# Side-chain swaps in a minibinder against a Tilletia A/B barrel protein

The target was a stress-response A/B barrel domain-containing protein from Tilletia.

Target sequence: MVFIHVVLVKVKPEVASSKLDEFIAHVDSLKSLDVVKEKCTAVGHGPPVIADRAQGFDYGLYTHFNSRADYEVYRDDPAHRDFVRTILAPNTDSVLAYDFDNP

Starting binder: GRMVDRFIEELLEEERREGRPHLARIAEIFRSMTNEERRRIFSDDDKLDRLYYRILGPNPEDQEFYEAAKIVHDIKEALEAEEAAQ

The two are predicted to dock like this:
């Protein structure tokens, strides 16, 4: 039914302390990508509600797809790769990607 | 130059120790370049895309691409810091 792509990140301390709103705005801009509009059935993002349980991850993002094939189109899309190169890589220390099917 | 070359050597040792050969290969490719060649890669999105394709193939997993992008970004930052210090 749906392929669920969850990404948790550890934002770099200097970004968290002085550039967090800018980072969040850039994450939100994923919604404007053509591949996201065409392939994603849901997109959302936010900080942990209970930070003590978040194991040091301090921001999360999810994208839902009708199929793994649609996710792979998104994964390989140049605009999504630009987001990874220019937004995620410079501003985060690590990511955890957790993918699962929701029948 | 001297600063970015040292950073690349340190990065290469770390990635080899961690058992991440694709990432070490990125560092090795940049090690073989002059700073001018590095600048040309960083200023040309097509050359950069071909580098990623060469190392990771056409369909890398998200984690592999993210980790490669971090290394490439760190090398770019080291080059910019060296040039600012000149």
């Amino acid at each position: 039914m749906v392929f669920i792509h969850v990404v948790l990140v550890k934002v770099k301390p200097e970004v968290a302390s002085s550039k967090l709103d800018e980072f969040i705005a850039h994450v939100d801009s994923l919604k404007s990508l053509d591949v996201v509009k065409e392939k994603c059935t849901a997109v959302g993002h936010g900080p942990p509600v209970i930070a003590d349980r978040a194991q040091g991850f301090d921001y999360g993002l999810y994208t839902h797809f009708n199929s793994r094939a649609d996710y792979e189109v998104y994964r390989d899309d140049p605009a999504h790769r630009d987001f990874v190169r220019t937004i995620l890589a410079p501003n985060t220390d690590s990511v955890l990607a957790y993918d699962f099917d929701n029948p | 130059g001297r600063m970015v070359d040292r950073f690349i050597e340190e990065l290469l040792e770390e990635e080899r120790r961690e058992g991440r050969p694709h990432l070490a290969r990125i560092a090795e490719i940049f090690r073989s370049m002059t700073n001018e060649e590095r600048r040309r890669i960083f200023s040309d999105d097509d050359k950069l895309d071909r580098l990623y394709y060469r190392i990771l193939g056409p369909n890398p997993e998200d984690q592999e691409f993210y980790e490669a992008a971090k290394i490439v970004h760190d090398i770019k930052e080291a080059l910019e810091a060296e040039e600012a210090a000149q």

All structures and binding outcomes described here were predicted by computer, and none was measured.

## 1. Asp45Arg, Asn59Tyr and Phe65Asp

Together, the binder swaps Asp45Arg, Asn59Tyr and Phe65Asp were predicted to be neutral, so the starting design remained the baseline. On helix 5, Phe65 had rested against the target's Arg81, Val84 and Arg85, whereas aspartate formed a salt bridge with Arg85. Arg45, on helix 4, paired with target Asp82, but Tyr59, in the connecting loop, lost the asparagine's hydrogen bond to target Asp76. The new charge pairs may have offset the losses.

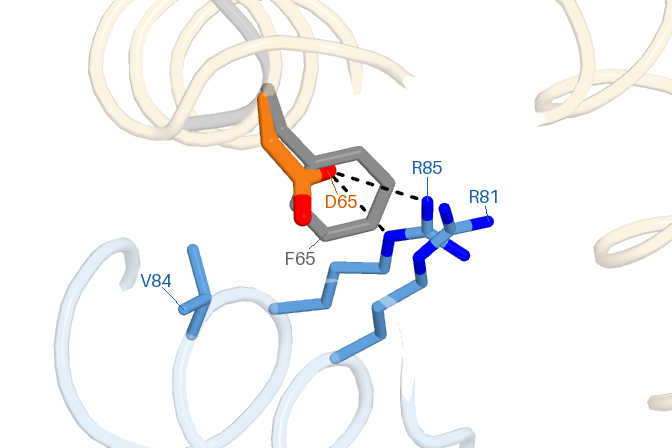
Phe65Asp, with the old side chain in gray, the new one in orange, and target Arg81, Val84 and Arg85 in blue. The close-ups each come from a single predicted structure, whose polar contacts are dashed; some don't hold up in repeat predictions, and the text doesn't count them.

## 2. Ala69Ile, Lys70Phe and His73Leu

The mutant carrying Ala69Ile, Lys70Phe and His73Leu underperformed badly in silico. The original helix 5 residues had lain against target Arg85, Ala89 and Pro90, respectively, with Lys70 also donating a hydrogen bond to the backbone of target Asp93. A phenylalanine side chain cannot make that bond, but the mutant could not be placed reliably on the target, leaving the cause unresolved.

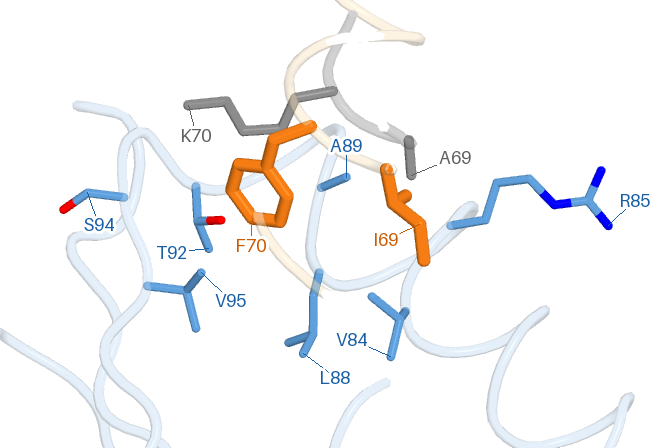
Lys70Phe and Ala69Ile, with target residues including Arg85, Ala89 and Thr92.

## 3. Asp62Phe

On its own, Asp62Phe was predicted to boost binding, and this mutant became the baseline. At the start of helix 5, the aspartate had hydrogen-bonded to target His5 and Tyr71 and leaned on Arg75. Phenylalanine instead settled among the target's His5, Val7 and Ala97, from the strands, and His80, Val84 and Leu88, from the helical side. Burying a ring in this largely nonpolar pocket was probably worth more than the polar contacts it replaced.

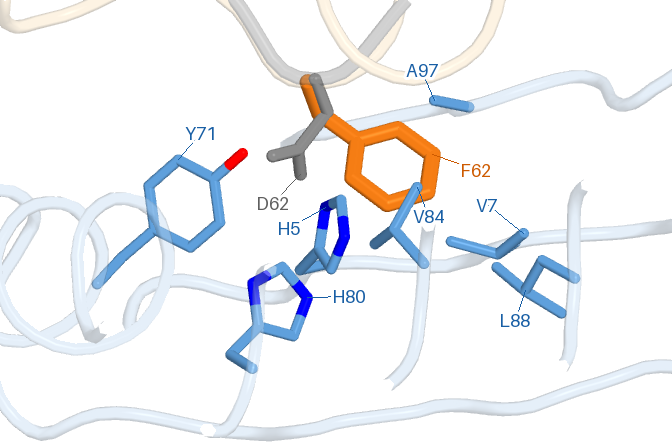
Asp62Phe among target His5, Val7, Tyr71, His80, Val84, Leu88 and Ala97.

## 4. Glu61Trp, Tyr66Arg and Lys70Glu

Adding Glu61Trp, Tyr66Arg and Lys70Glu was predicted to destabilize the complex severely. In the baseline, Glu61 had paired with target Arg75, and Lys70 had bonded to the target backbone at Thr92 and Asp93. Tyr66 had covered target Val84, Leu88 and Val95 while hydrogen-bonding to Thr92 and the Ser94 backbone. Putting a charge on that greasy patch was plausibly costly, though no dependable binding arrangement emerged to check this against.

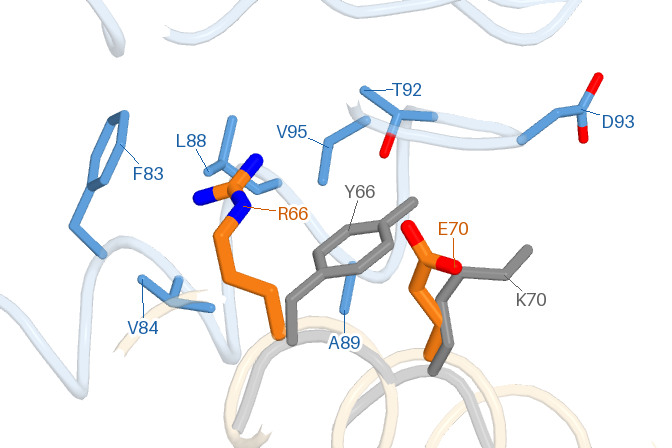
Tyr66Arg and Lys70Glu laid onto the earlier design's pose, near target Val84, Leu88, Thr92 and Asp93.

## 5. Asn59Asp, Gln63Trp and Ala69Ile

The combination of Asn59Asp, Gln63Trp and Ala69Ile was predicted to be strongly deleterious. Asp59 put a negative charge beside target Asp76, where asparagine had made a hydrogen bond, and the binder's Pro58 and Pro60 lost contacts with target Arg81. Trp63 found no lasting partner, while Ile69 kept the contact with target Arg85 and added Ala89. Repulsion may have unsettled the loop, but that swap was never tested alone.

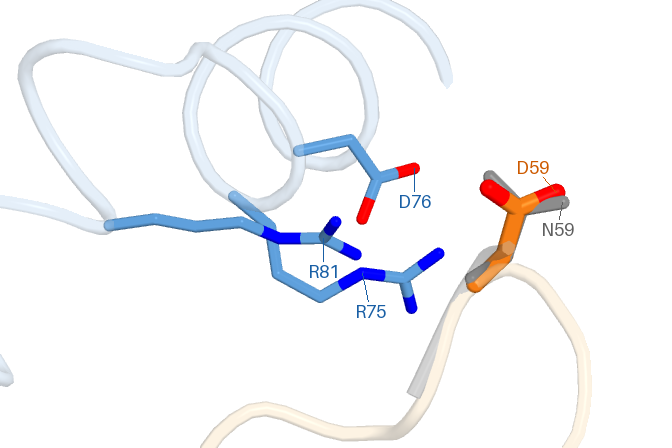
Asn59Asp beside target Arg75, Asp76 and Arg81.

## 6. Asp49Asn

Asp49Asn left predicted binding essentially unchanged and was not kept. Neither side chain at this helix 4 position engaged the target consistently, which probably explains why removing the charge mattered so little.

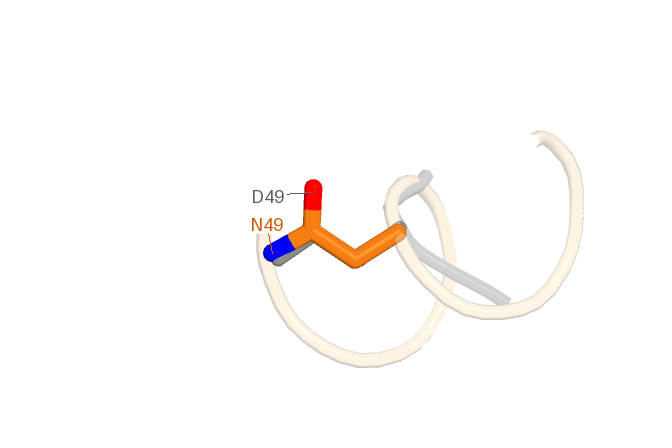
Asp49Asn, with no target residue near enough to be drawn.

## 7. Glu61Val

The loop swap Glu61Val performed on a par with the baseline in silico and was set aside. Valine gave up the salt bridge to target Arg75 and only grazed that residue, while the binder's Phe62 picked up target Val95. Either the bridge contributed little, as is common for exposed charge pairs, or the extra packing compensated.

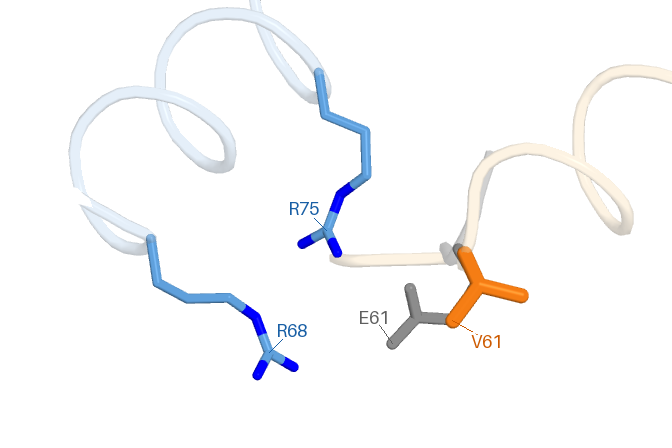
Glu61Val with target Arg68 and Arg75.

## 8. Glu61Asp

Glu61Asp was also predicted to be neutral, and glutamate stayed. Aspartate kept the charge but, being one methylene shorter, scarcely reached target Arg75. The binder's Phe62 also lost its contact with target Val84. With the salt bridge gone again and nothing gained in exchange, it looked dispensable.

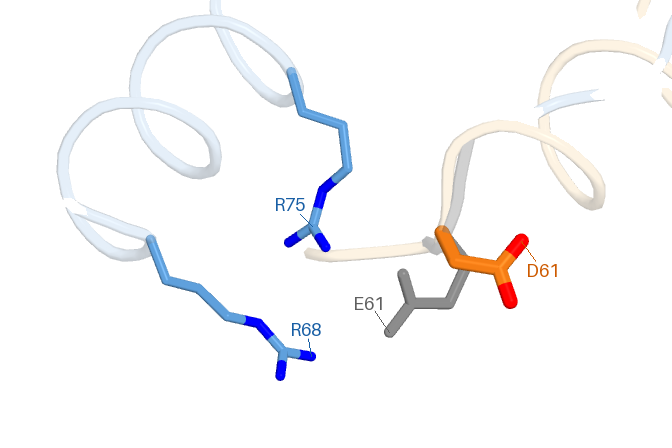
Glu61Asp with target Arg68 and Arg75.

## 9. Phe62Thr, Tyr66Leu and Lys70Asn

Introducing Phe62Thr, Tyr66Leu and Lys70Asn was predicted to diminish binding. Threonine merely skimmed the pocket that Phe62 had filled. Leu66 preserved nonpolar contact with target Val84, Leu88 and Val95 but lacked tyrosine's hydrogen bonds, while Asn70 bonded to target Thr92 and the Ala89 backbone. Losing the aromatic side chains likely outweighed such polar gains, which included a salt bridge from Glu61 to target Arg68.

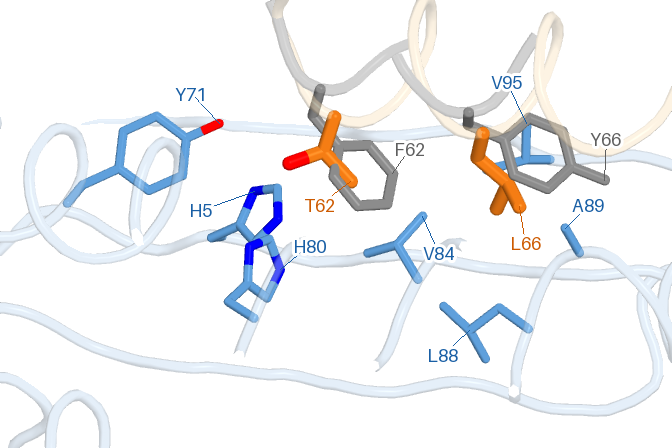
Tyr66Leu and Phe62Thr, with target residues including His5, His80, Val84, Leu88 and Val95.

## 10. Tyr52Trp, Phe62Leu and Phe65Asn

With Tyr52Trp, Phe62Leu and Phe65Asn, the binder underperformed the baseline by a wide margin in silico. Trp52 lay against target Arg85 as tyrosine had. Leu62 reached target Val7 and Val84 but no longer His5, His80, Leu88 or Ala97. Asn65 kept target Val84 and traded packing on Arg81 for a hydrogen bond to Arg85. An underfilled pocket was one likely contributor, although the other swaps may have shared the blame.

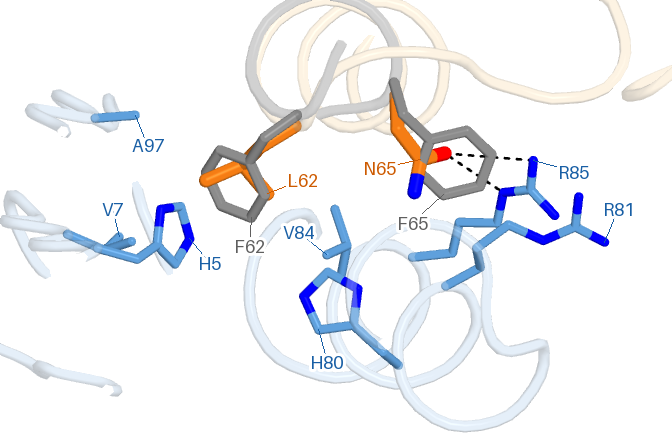
Phe62Leu and Phe65Asn, with target residues including Val7, His80, Val84 and Arg85.

## 11. Asp45Gln, Tyr66Ile and Ala69Asp

Asp45Gln, Tyr66Ile and Ala69Asp were together predicted to diminish binding sharply. Asp45 had only brushed target Arg85, and Ala69 had sat against it. Tyr66 had supplied both ring packing and hydrogen bonds, a combination isoleucine cannot offer. That made it a reasonable suspect, but the modelled complex was too uncertain to reveal the new contacts.

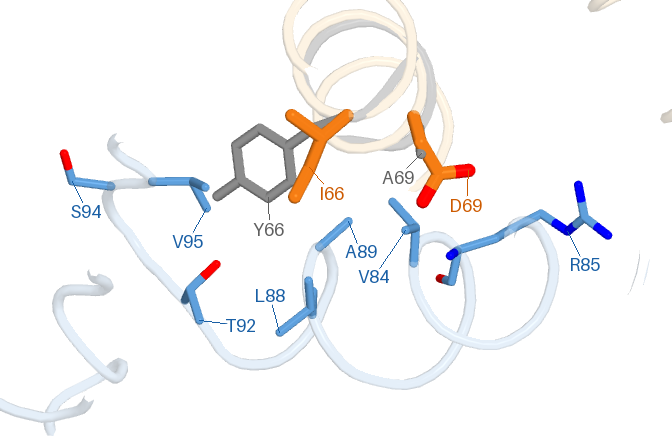
Tyr66Ile and Ala69Asp, with target residues including Arg85, Leu88, Thr92 and Ser94.

## 12. Tyr52Ala, Phe65Leu and Ala69Arg

A large destabilization of the complex was predicted for Tyr52Ala, Phe65Leu and Ala69Arg. Tyr52 and Ala69 had both contacted target Arg85, while Phe65 had covered target Arg81 and Val84. An arginine facing Arg85 could have been repelled just as the neighboring packing was trimmed. This remained conjecture, since the mutant had no trustworthy placement.

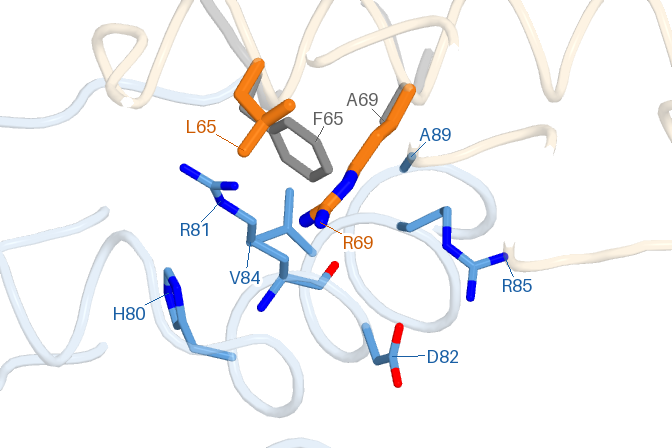
Ala69Arg and Phe65Leu laid onto the earlier design's pose, near target Arg81, Val84 and Arg85.

## 13. Glu61Ala, Phe62Tyr and Phe65Ser

The mutant combining Glu61Ala, Phe62Tyr and Phe65Ser greatly underperformed in silico. Tyr62 touched the same pocket residues as phenylalanine, but Ser65 hardly met target Val84, Ala61 lost the salt bridge, and the loop lost hydrogen bonds to target Asp76 and Arg81. Burying a hydroxyl or shifting the loop may have been costly. The contacts did not settle it, particularly as Glu61 and Phe65 had each been replaced in neutral mutants.

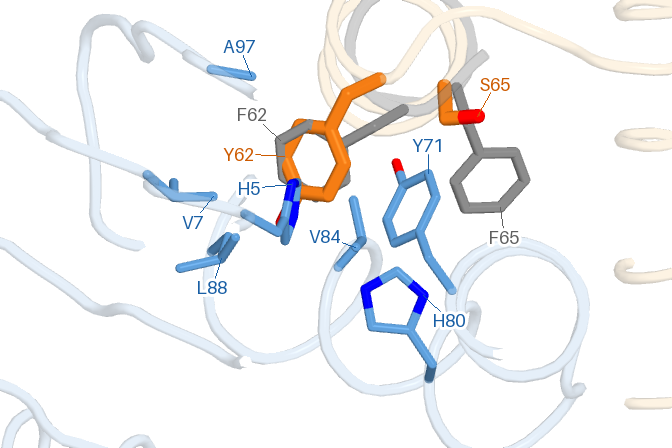
Phe62Tyr and Phe65Ser, with target residues including His5, Val7, His80 and Val84.

## 14. Lys70Ile

The prediction for Lys70Ile was neutral, so lysine was retained. Isoleucine stayed against target Ala89 but gave up the backbone hydrogen bonds at Thr92 and Asp93. Nearby, Tyr66 lost target Ser94 and reached Val9, while Gln63 gained contacts with target Val95 and Ala97. The lysine's bonds therefore seemed replaceable, perhaps because its neighbors adjusted.

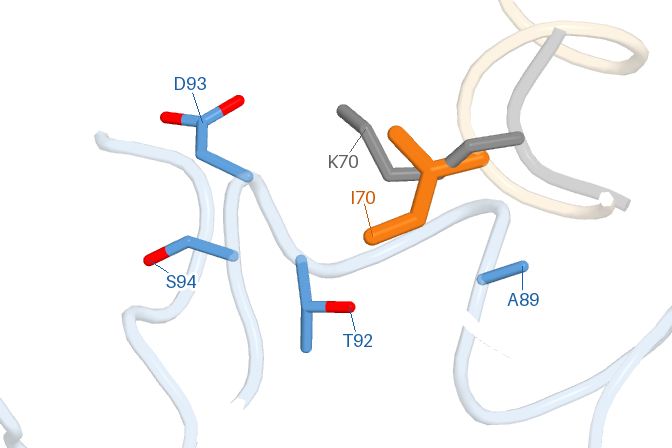
Lys70Ile beside target Ala89, Thr92, Asp93 and Ser94.

## 15. Asp45Gly, Tyr52Ile and Ala69Tyr

As a set, Asp45Gly, Tyr52Ile and Ala69Tyr were predicted to be beneficial, and all three joined Phe62 in the baseline. Tyr69 extended across target Val84 and Arg85, where alanine had met only Arg85. Ile52 lost the tyrosine's contact with that arginine, and Gly45 remained marginal. Against target Arg81, the binder's Tyr53 took over packing from Pro60 and Phe65. A broad ring suits a surface made of valine and an arginine's long side chain, so Tyr69 may have driven the gain, but no mutant isolated it.

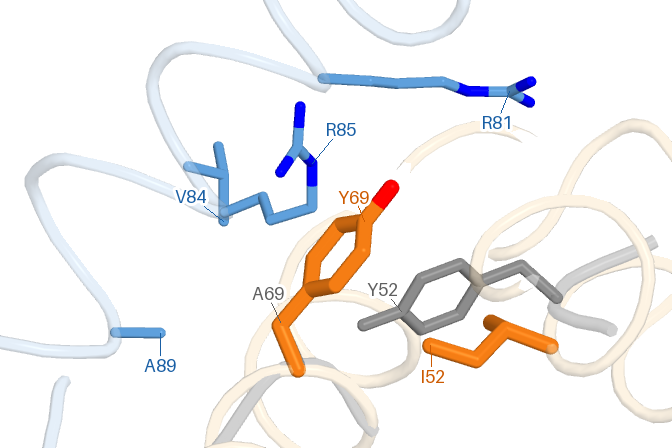
Ala69Tyr and Tyr52Ile with target Arg81, Val84, Arg85 and Ala89.

## 16. Asn59His

Asn59His roughly matched the new baseline in silico and was not adopted. Histidine preserved both the packing and the hydrogen bond with target Asp76, while the backbone bond to target Arg81 passed from the binder's Pro58 to Pro60. One hydrogen-bond donor apparently stood in for another.

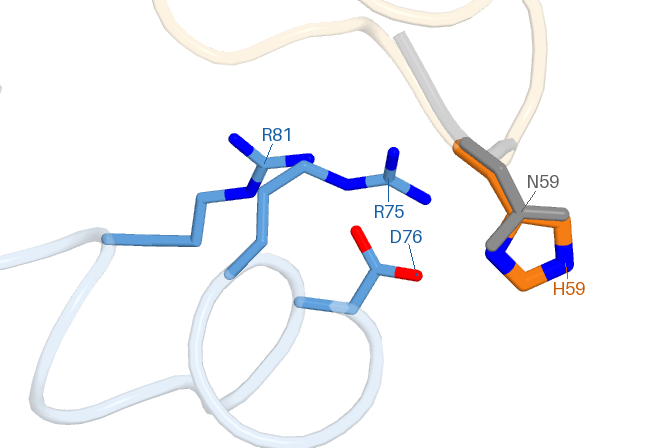
Asn59His beside target Arg75, Asp76 and Arg81.

## The final design and what the predictions favor

The best design was mutant 15, carrying Asp45Gly, Tyr52Ile, Asp62Phe and Ala69Tyr. It far outperformed the starting binder in silico, and its interface was modelled with confidence.

Final binder: GRMVDRFIEELLEEERREGRPHLARIAEIFRSMTNEERRRIFSDGDKLDRLIYRILGPNPEFQEFYEAYKIVHDIKEALEAEEAAQ

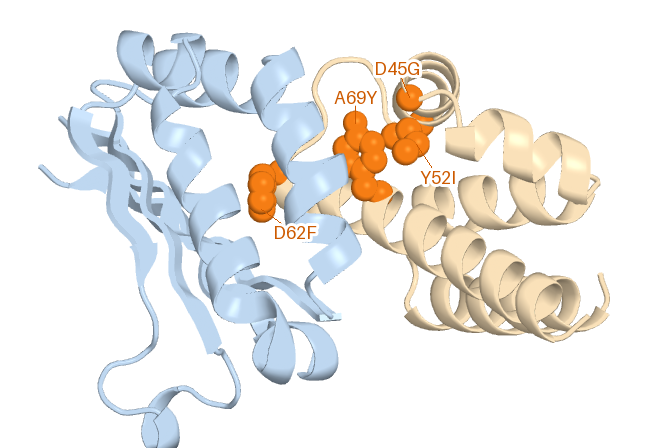
The whole final complex, with the target in pale blue, the binder in pale orange and the side chains that differ from the start as orange spheres.

The predictions favored aromatic side chains along one face of the binder's helix 5. The clearest case was phenylalanine at 62, in the pocket between the target's strands and its His80, Val84 and Leu88. Threonine, leucine and tyrosine there appeared only in underperforming mutants, though always alongside other swaps. With the same caveat, position 66 favored tyrosine, which combined packing on target Leu88 and Val95 with hydrogen bonds to Thr92 and Ser94. At 69, tyrosine over target Val84 and Arg85 accompanied a predicted gain, whereas isoleucine, aspartate and arginine accompanied large losses.

Other binder positions appeared more forgiving. Glu61 could lose its salt bridge, and Lys70 its hydrogen bonds, with little predicted effect. Phe65 was ambiguous, having been replaced in one neutral mutant and several poor ones. Position 59 accepted asparagine or histidine opposite target Asp76, and tyrosine in one combination.

The predictions thus argued for keeping the rings at 62, 66 and 69. More tentatively, they argued against shrinking or adding polarity to the residue in the pocket, and against placing an acid beside target Asp76 or a base against target Arg85.